A lone tryptophan, set in a helix beside a surface built mostly of strands and loops, is the most distinctive residue of the site. The target is a DUF2262 domain-containing protein from Bacillota, possibly a single domain of it, and the binder is an 87-residue minibinder. All structures and outcomes here come from computation, and real binding may differ.

Target sequence: MQELLKEYQKPVFLSLSDTCQLQLNRSLSMFQGEGEWNAQKAEILLDTDGHDDKRADKALTVFRRLQEDAAAWDKKARRYAAEQLLSCAIEWQDEDEDELCADEFIRRIRIESVNVSQDGEFELYYDDGGIFAGHVIIVSGNMDKGLYDAQFAG

Starting binder: MSFRYVVRFKGYEFSLQDHRDELKRKLRDAELMIAREGERYRVYIVKRDEDGFVEHELAFPFLFDTERDAKRFAYVAELLYRKLVAE

The predicted pose of the binder on its target:
């Protein structure tokens, strides 16, 4: 079965604010767009409520809760990433570099995107600031357990 | 040490660098797509023509048990794909 022609599908939007809206990316079944996180530019991705849904009420509800405490979540996520990944980062350094400390790790990474699923899981994606040669740092969490994983990817 | 354009996620690993020529030529301006295959999910990089039909594709050689994992893998793949194609 051929997929629906892209031209025949009307765009679907989800407004985060008066100045920010996300557009349904049907190929990923997510609302996606440029927004802000903790007063920094970031891509925002919100899962649709279910397969083929054109709404993201569940993910939006979680995102709003994260937004209420965005500075605290960003601070915790950066600290968590440093705690989990700093020793690996030091192994990647050149021999003539000063040893990277947690505070520098935290200062160098930059929020790139915030992904929220319909089941309350979320990921904060950070540009690595060169620490892992251009890899993406992924900090995973949920509202109940808090942050539970940090890794870098590819 | 680090291999550029290698997608790593939850034990899955795939080198986009090994497909550089195909990605830059046939799959320039492509998009990530998730397709259900039975009870599992596969991620593709897909180039569509002006009419919206699939013209070229690259299938990742994994099946994900959940749509959530497929979506997260697809997003990481998209980030690296965009960087590779822009070079």
């Amino acid at each position: 079965m051929q997929e629906l022609l892209k031209e025949y599908q009307k765009p679907v939007f989800l407004s985060l604010s008066d100045t920010c809206q996300l557009q349904l990316n049907r190929s990923l079944s997510m609302f996606q767009g440029e927004g802000e996180w903790n007063a920094q530019k970031a891509e925002i991705l919100l899962d649709t409520d279910g397969h083929d849904d054109k709404r993201a009420d569940k993910a939006l509800t979680v995102f709003r809760r994260l937004q209420e405490d965005a500075a605290a979540w960003d601070k915790k996520a950066r600290r968590y990433a440093a705690e989990q990944l700093l020793s690996c980062a030091i192994e990647w350094q050149d021999e003539d570099e000063d040893e990277l400390c947690a505070d520098e790790f935290i200062r160098r990474i930059r929020i790139e995107s915030v992904n929220v699923s319909q089941d309350g899981e979320f990921e904060l994606y950070y540009d690595d600031g060169g620490i892992f040669a251009g890899h993406v740092i992924i900090v995973s969490g949920n509202m109940d357990k808090g942050l539970y994983d940090a890794q870098f990817a590819g | 040490m680090s291999f550029r354009y290698v997608v790593r996620f939850k034990g899955y690993e795939f080198s986009l660098q090994d497909h550089r020529d195909e990605l830059k030529r046939k799959l320039r301006d492509a998009e990530l797509m998730i397709a259900r295959e039975g009870e599992r999910y596969r991620v593709y990089i897909v180039k569509r023509d002006e009419d919206g039909f699939v013209e070229h594709e690259l299938a990742f050689p994994f099946l994900f048990d959940t749509e959530r994992d497929a979506k997260r893998f697809a997003y990481v793949a998209e980030l690296l794909y965009r960087k590779l194609v822009a070079e």

In the starting model, the binder's M1 rests against that tryptophan, the target's W92. The binder's third strand runs beside the target loop containing S27 and L28. Its second helix lies across the target's sheet, presenting R68, K71 and R72 to an acidic patch and Y75, V76, L79 and L80 to less charged surface. Each mutant is made from the running best and compared with it.

The first mutant, K71->L in the binder's second helix, gives a predicted loss. The lysine forms a salt bridge with the target's D47, hydrogen-bonds to the backbone of S29 and lies against S29 and M30. Leucine reaches only L28, and the binder's I34 also loses its contacts with the target loop. A hydrocarbon side chain probably cannot stand in for an amine that serves both a carboxylate and a backbone carbonyl.

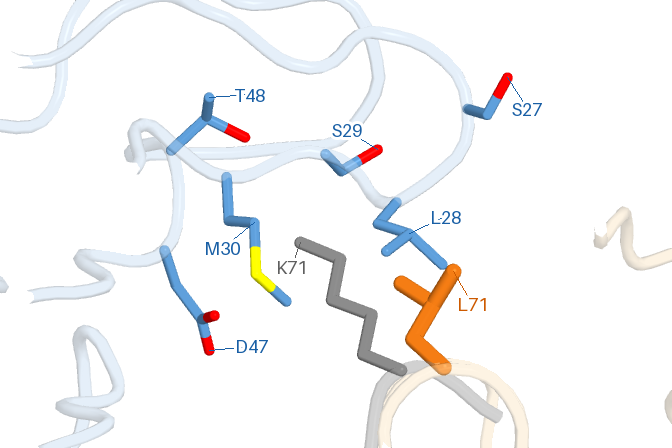
K71->L near the target's S29, M30 and D47, with the old side chain gray, the new one orange and target residues blue. The close-ups each come from a single predicted structure, whose polar contacts are dashed; the text goes by what most predictions agree on, which may be fewer bonds.

E67->H, in the same helix, ranks level with the running best. The glutamate only grazes the target's S29 and H51, and histidine grazes S29. The pose shifts, and a backbone hydrogen bond from the binder's L32 to the target's S27 takes the place of the one from I34, an apparently even exchange.

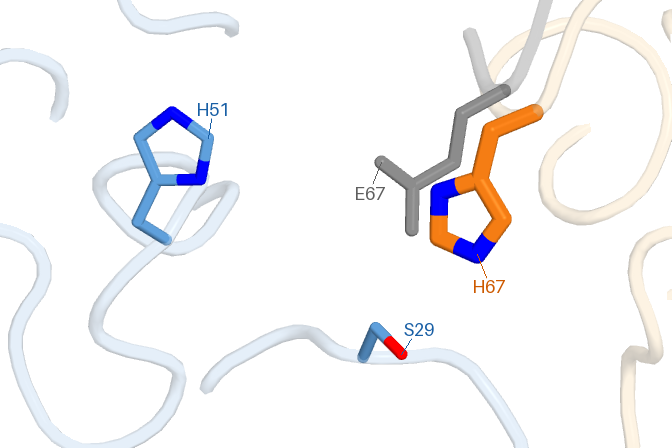
E67->H beside the target's S29 and H51.

With R8->H in the binder's first strand, predicted affinity is essentially unchanged. Arginine skims the target's H135, A153 and G154, while histidine skims Q151, so neither makes a firm contact.

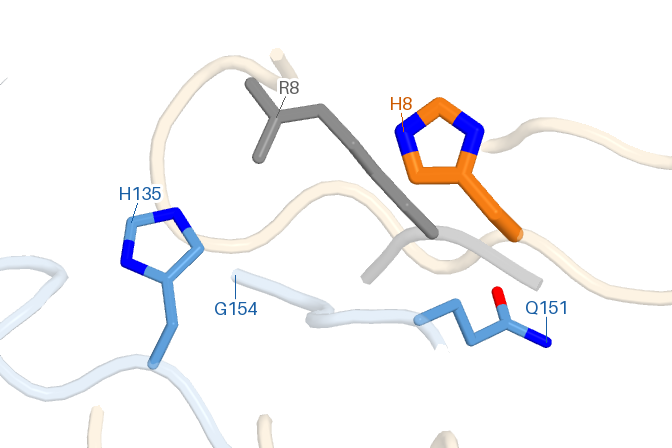
R8->H with the target's H135, Q151 and G154.

R48->N, in the fourth strand, also scores on a par with the running best. Faint contact with the target's E3 and S27 gives way to equally faint contact with K6. The arginine's charge seems to add little here.

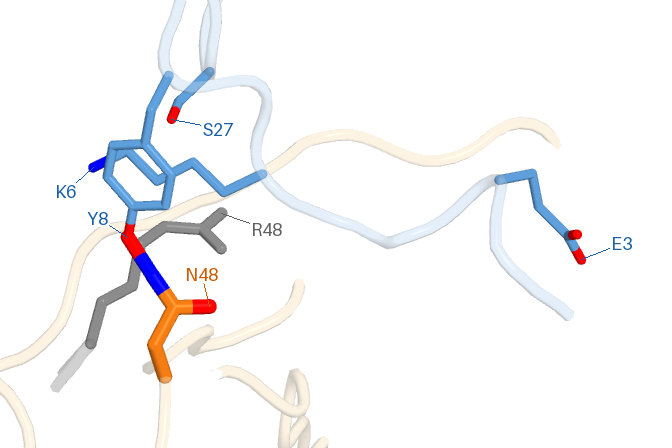
R48->N among the target's E3, K6, Y8 and S27.

Replacing binder residue 67 again, E67->L leaves the modelled interface about as good as before. The glancing contacts with the target's S29 and H51 disappear, and leucine finds no lasting partner. The acidic group appears dispensable.

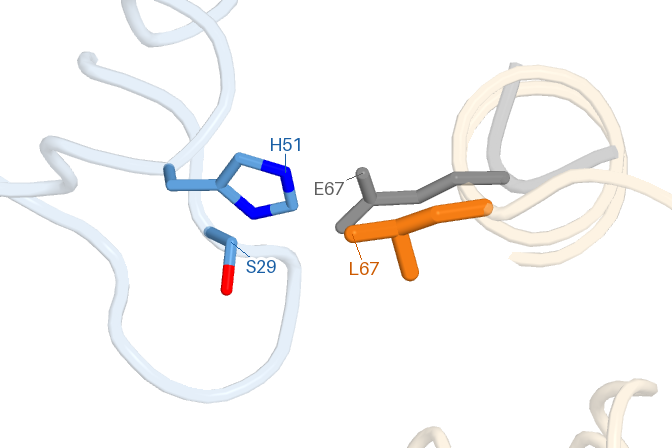
E67->L near the target's S29 and H51.

R68->L in the second helix brings no clear predicted gain or loss. The arginine lies against the target's E121 and forms salt bridges with E121 and E123, whereas leucine settles against S117. The new contact may offset the lost ones, or the bridges may be worth little, as is common for charge pairs exposed to water.

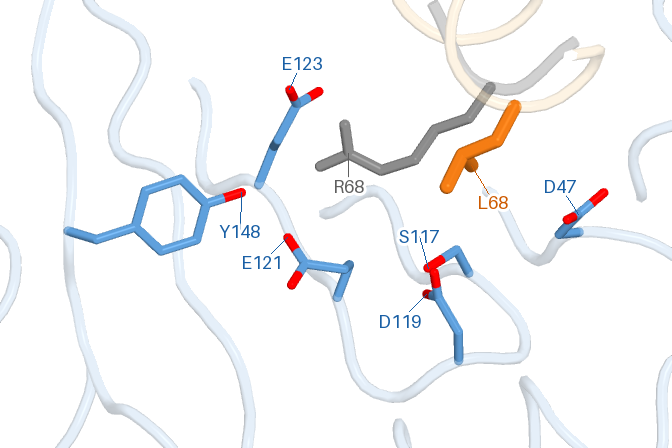
R68->L with the target's S117, D119, E121 and E123.

The loop mutant D51->Y ranks about the same as the running best. Aspartate and tyrosine both merely brush the target's L5, so the larger ring gains no substantial contact.

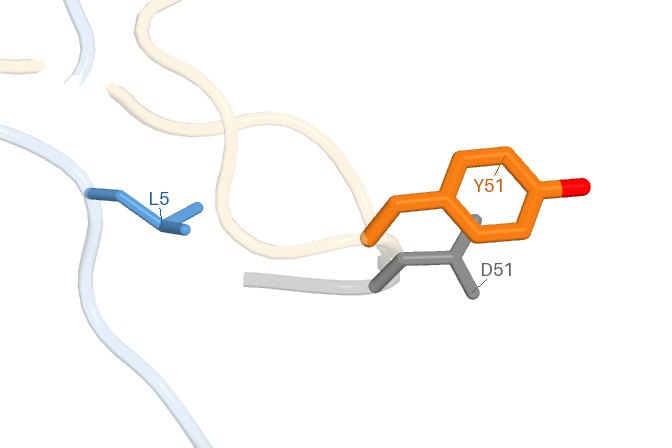
D51->Y beside the target's L5.

Next door, E50->F has no appreciable effect on predicted affinity. Neither side chain stays in contact with the target. The binder's R48 gains a hydrogen bond to the backbone of the target's L4, without evident benefit.

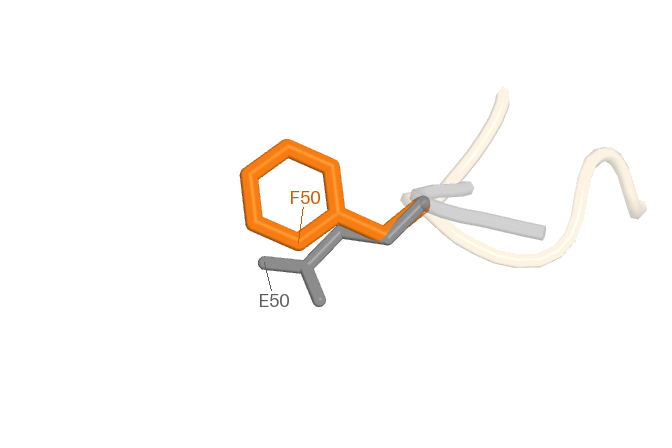
E50->F, with no target residue close enough to be drawn.

R48->Y scores level with the running best. Where arginine skims the target's E3 and S27, tyrosine lies against K6, and the binder's G52 forms a backbone hydrogen bond with that same lysine. These additions near the target's N-terminus do not lift the design, and the starting sequence remains the running best.

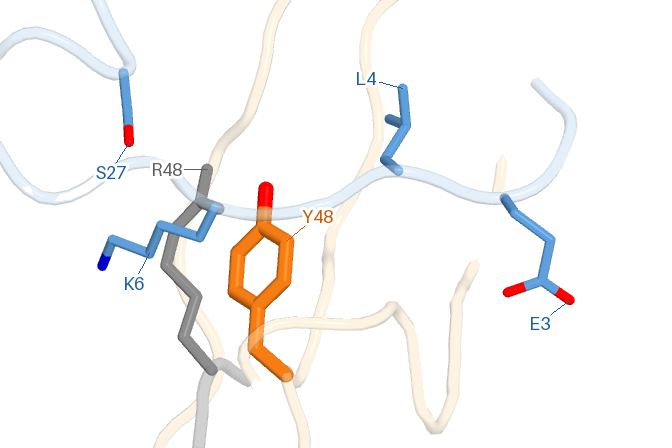
R48->Y with the target's E3, L4, K6 and S27.

I34->V, in the third strand, yields a predicted gain. Valine keeps the backbone hydrogen bond to the target's S27 but gives up isoleucine's contact with L28. Elsewhere, the binder's E31 settles against S27, while its R68 and R72 gain hydrogen bonds to the target's N115 and S140, respectively. Valine retains the β-branching that suits a strand and is one methyl group smaller, which may let the binder seat better. This mutant becomes the running best.

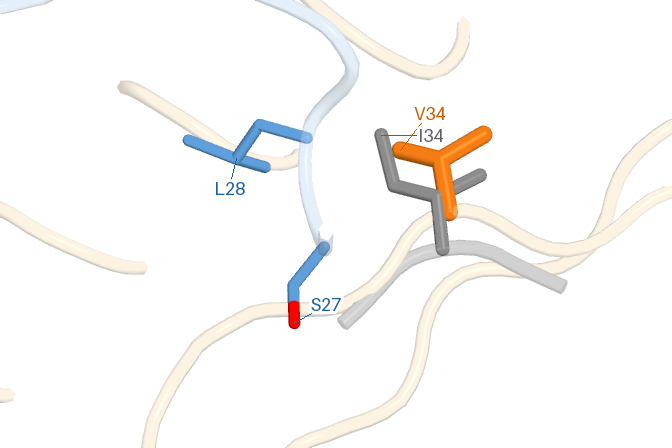
I34->V beside the target's S27 and L28.

The modelled interface deteriorates with the adjacent replacement M33->S. Methionine lies against the target's S27, whereas the short serine scarcely reaches S27 or L28. The binder's E78 also loses a hydrogen bond to the target's Q32, although it no longer sits close to the like-charged E43. The likeliest explanation is that methionine's long, nonpolar side chain covers the loop in a way serine cannot.

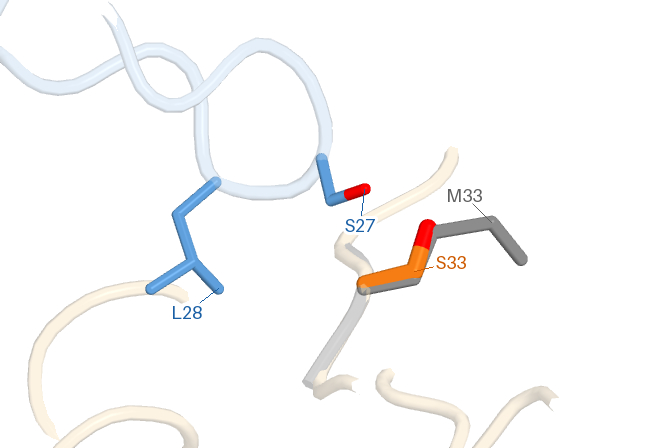
M33->S next to the target's S27 and L28.

L80->R, late in the second helix, ranks lower than the running best. Leucine rests against the target's A153 and G154. Arginine keeps the G154 contact and hydrogen-bonds to the backbone of A133 and G134. Other contacts rearrange: the binder's R72 gains a salt bridge with the target's D47, for example, but hydrogen bonds to the target's N115, S140 and Q32 are lost. The small residues at this spot probably suit a nonpolar partner better than a charged one that is costly to remove from water.

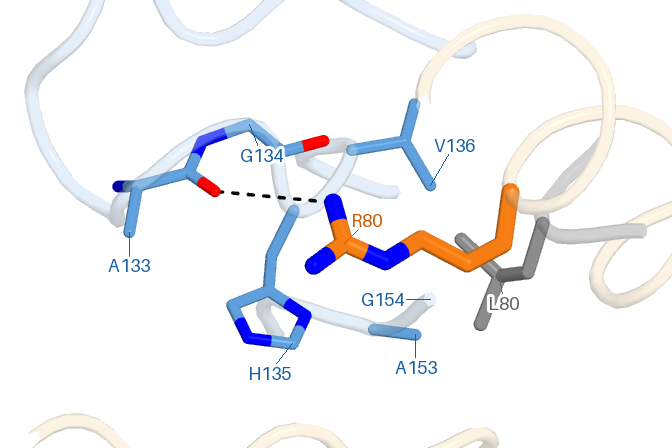
L80->R with the target's A133, G134, A153 and G154.

Predicted affinity decreases sharply with K71->I. Isoleucine contacts the target's L28 and M30, but the salt bridge to D47 and the hydrogen bond to the S29 backbone are gone. The binder's R68 trades the target's N115 for S117, and its E78 loses the bond to Q32. As with leucine, nonpolar contact does not seem to compensate for the missing amine. Isoleucine's β-branch, which fits helices less well, may add to the cost.

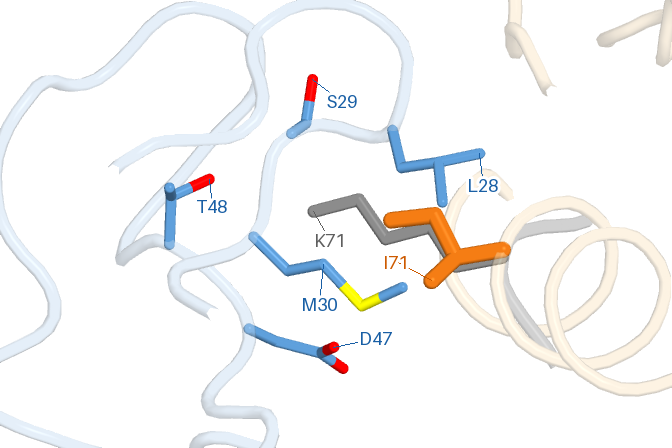
K71->I among the target's L28, S29, M30 and D47.

The neighbouring helix replacement R72->M produces a predicted loss. Methionine still lies against the target's E123, but it cannot form arginine's salt bridge with that residue or its hydrogen bond to S140. Because the nonpolar contact survives, the loss points to the charged tip as the useful part of the side chain.

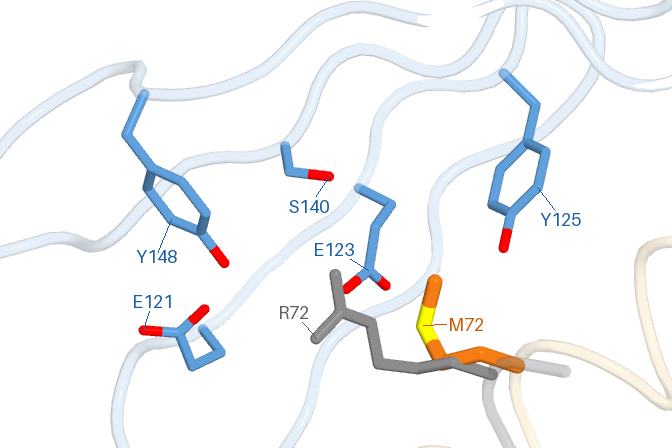
R72->M with the target's E121, E123, Y125 and S140.

R8->K neither raises nor lowers the ranking appreciably. Arginine's slight contacts with the target's H135, Q151, A153 and G154 vanish, and lysine makes no stable ones. The binder's R72 also loses its hydrogen bond to the target's S140, which suggests that its salt bridge is the more valuable interaction.

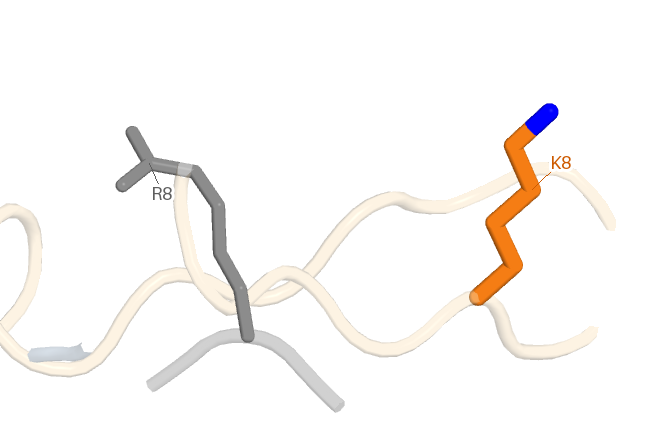
R8->K, with the old binder laid onto the new pose and no target residue near enough to be drawn.

With Y75->W, in the middle of the helix's binding face, the modelled interface improves. Tyrosine hydrogen-bonds to the target's E43 and S113 and lies against L45, S113 and Y125. Tryptophan gives up the bond to E43, keeps the rest and extends its contact surface to L28, Q32, E43 and N115. The binder's R68 gains a salt bridge with the target's E121 and its L79 meets V136, while hydrogen bonds to the target's N115, S140 and Q32 are lost. The larger ring probably covers this stretch of sheet more fully while still offering a hydrogen-bond donor. The replacement is carried forward alongside V34.

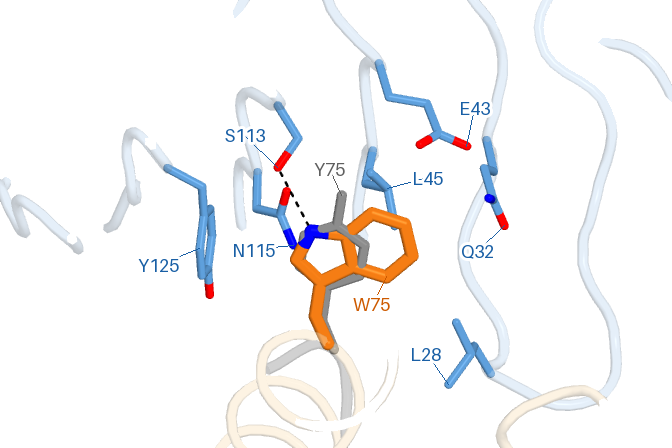
Y75->W among the target's L28, Q32, E43, L45, S113, N115 and Y125.

E67->K scores below the new running best. Lysine turns a faint contact with the target's S29 into a hydrogen bond, and the binder's K71 gains one to the backbone of L28. However, the pose shifts, and the binder's W75 loses contact with the target's L28 and N115. Histidine at this position also shifted the pose, without penalty, so the cost here may lie specifically in unseating the tryptophan.

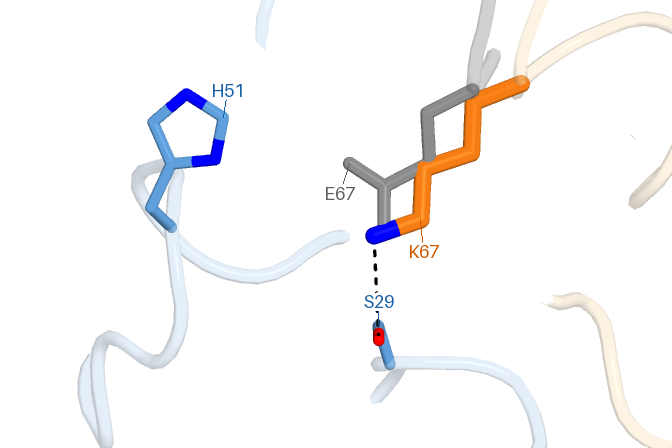
E67->K near the target's S29 and H51.

F3->I, in the binder's N-terminal loop, leaves predicted affinity about where it was. Phenylalanine rests against the target's W92, whereas isoleucine only brushes H135. The binder's K71 gains closer contact with the target's D47, and its R68 loses the salt bridge to E121. The aromatic pairing with W92 therefore appears dispensable, and the running best stays as it is.

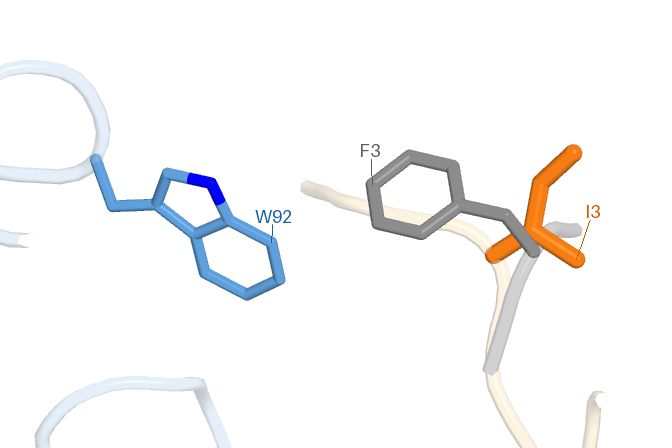
F3->I beside the target's W92.

The best design overall carries I34->V and Y75->W. It ranks far higher than the starting binder, and its interface is predicted with confidence.

Final binder: MSFRYVVRFKGYEFSLQDHRDELKRKLRDAELMVAREGERYRVYIVKRDEDGFVEHELAFPFLFDTERDAKRFAWVAELLYRKLVAE

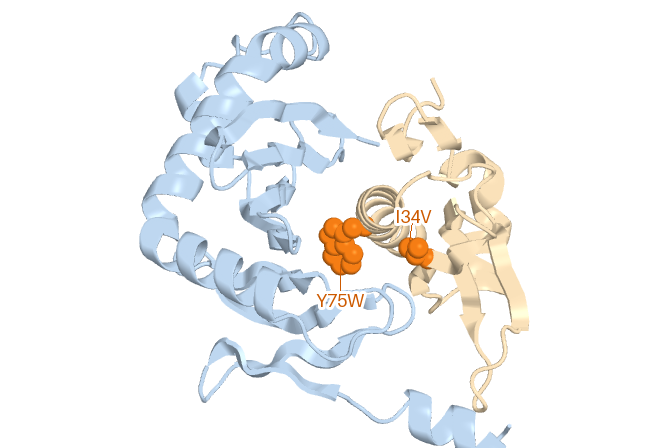
The final complex, with the target pale blue, the binder pale orange and the side chains that differ from the start shown as orange spheres.

The predictions favor a binder whose second helix matches the changing chemistry of the target's sheet. At binder position 75 they favor tryptophan, a broad ring that covers the target's L45, Y125 and their neighbours and hydrogen-bonds to S113. At 71 they favor lysine, which pairs with the target's D47 and the S29 backbone, and at 72 arginine, which pairs with E123. Leucine is preferred to arginine at 80, against the target's A153 and G154. The binder's V76 and L79 add nonpolar contacts, and its R82 and K83 add salt bridges, although none of these is tested by replacement.

Along the target's S27 loop, the modelled interface is best with methionine at binder position 33 and the compact valine at 34, whose backbone bonds to S27. Binder positions 3, 8, 48, 50, 51 and 68 tolerate the replacements tried but gain nothing from them, and 67 accepts histidine or leucine. The predictions argue against nonpolar residues at 71 and 72, serine at 33 and arginine at 80. They also disfavor lysine at 67, whose new hydrogen bond comes with a pose in which the binder's W75 covers less of the target.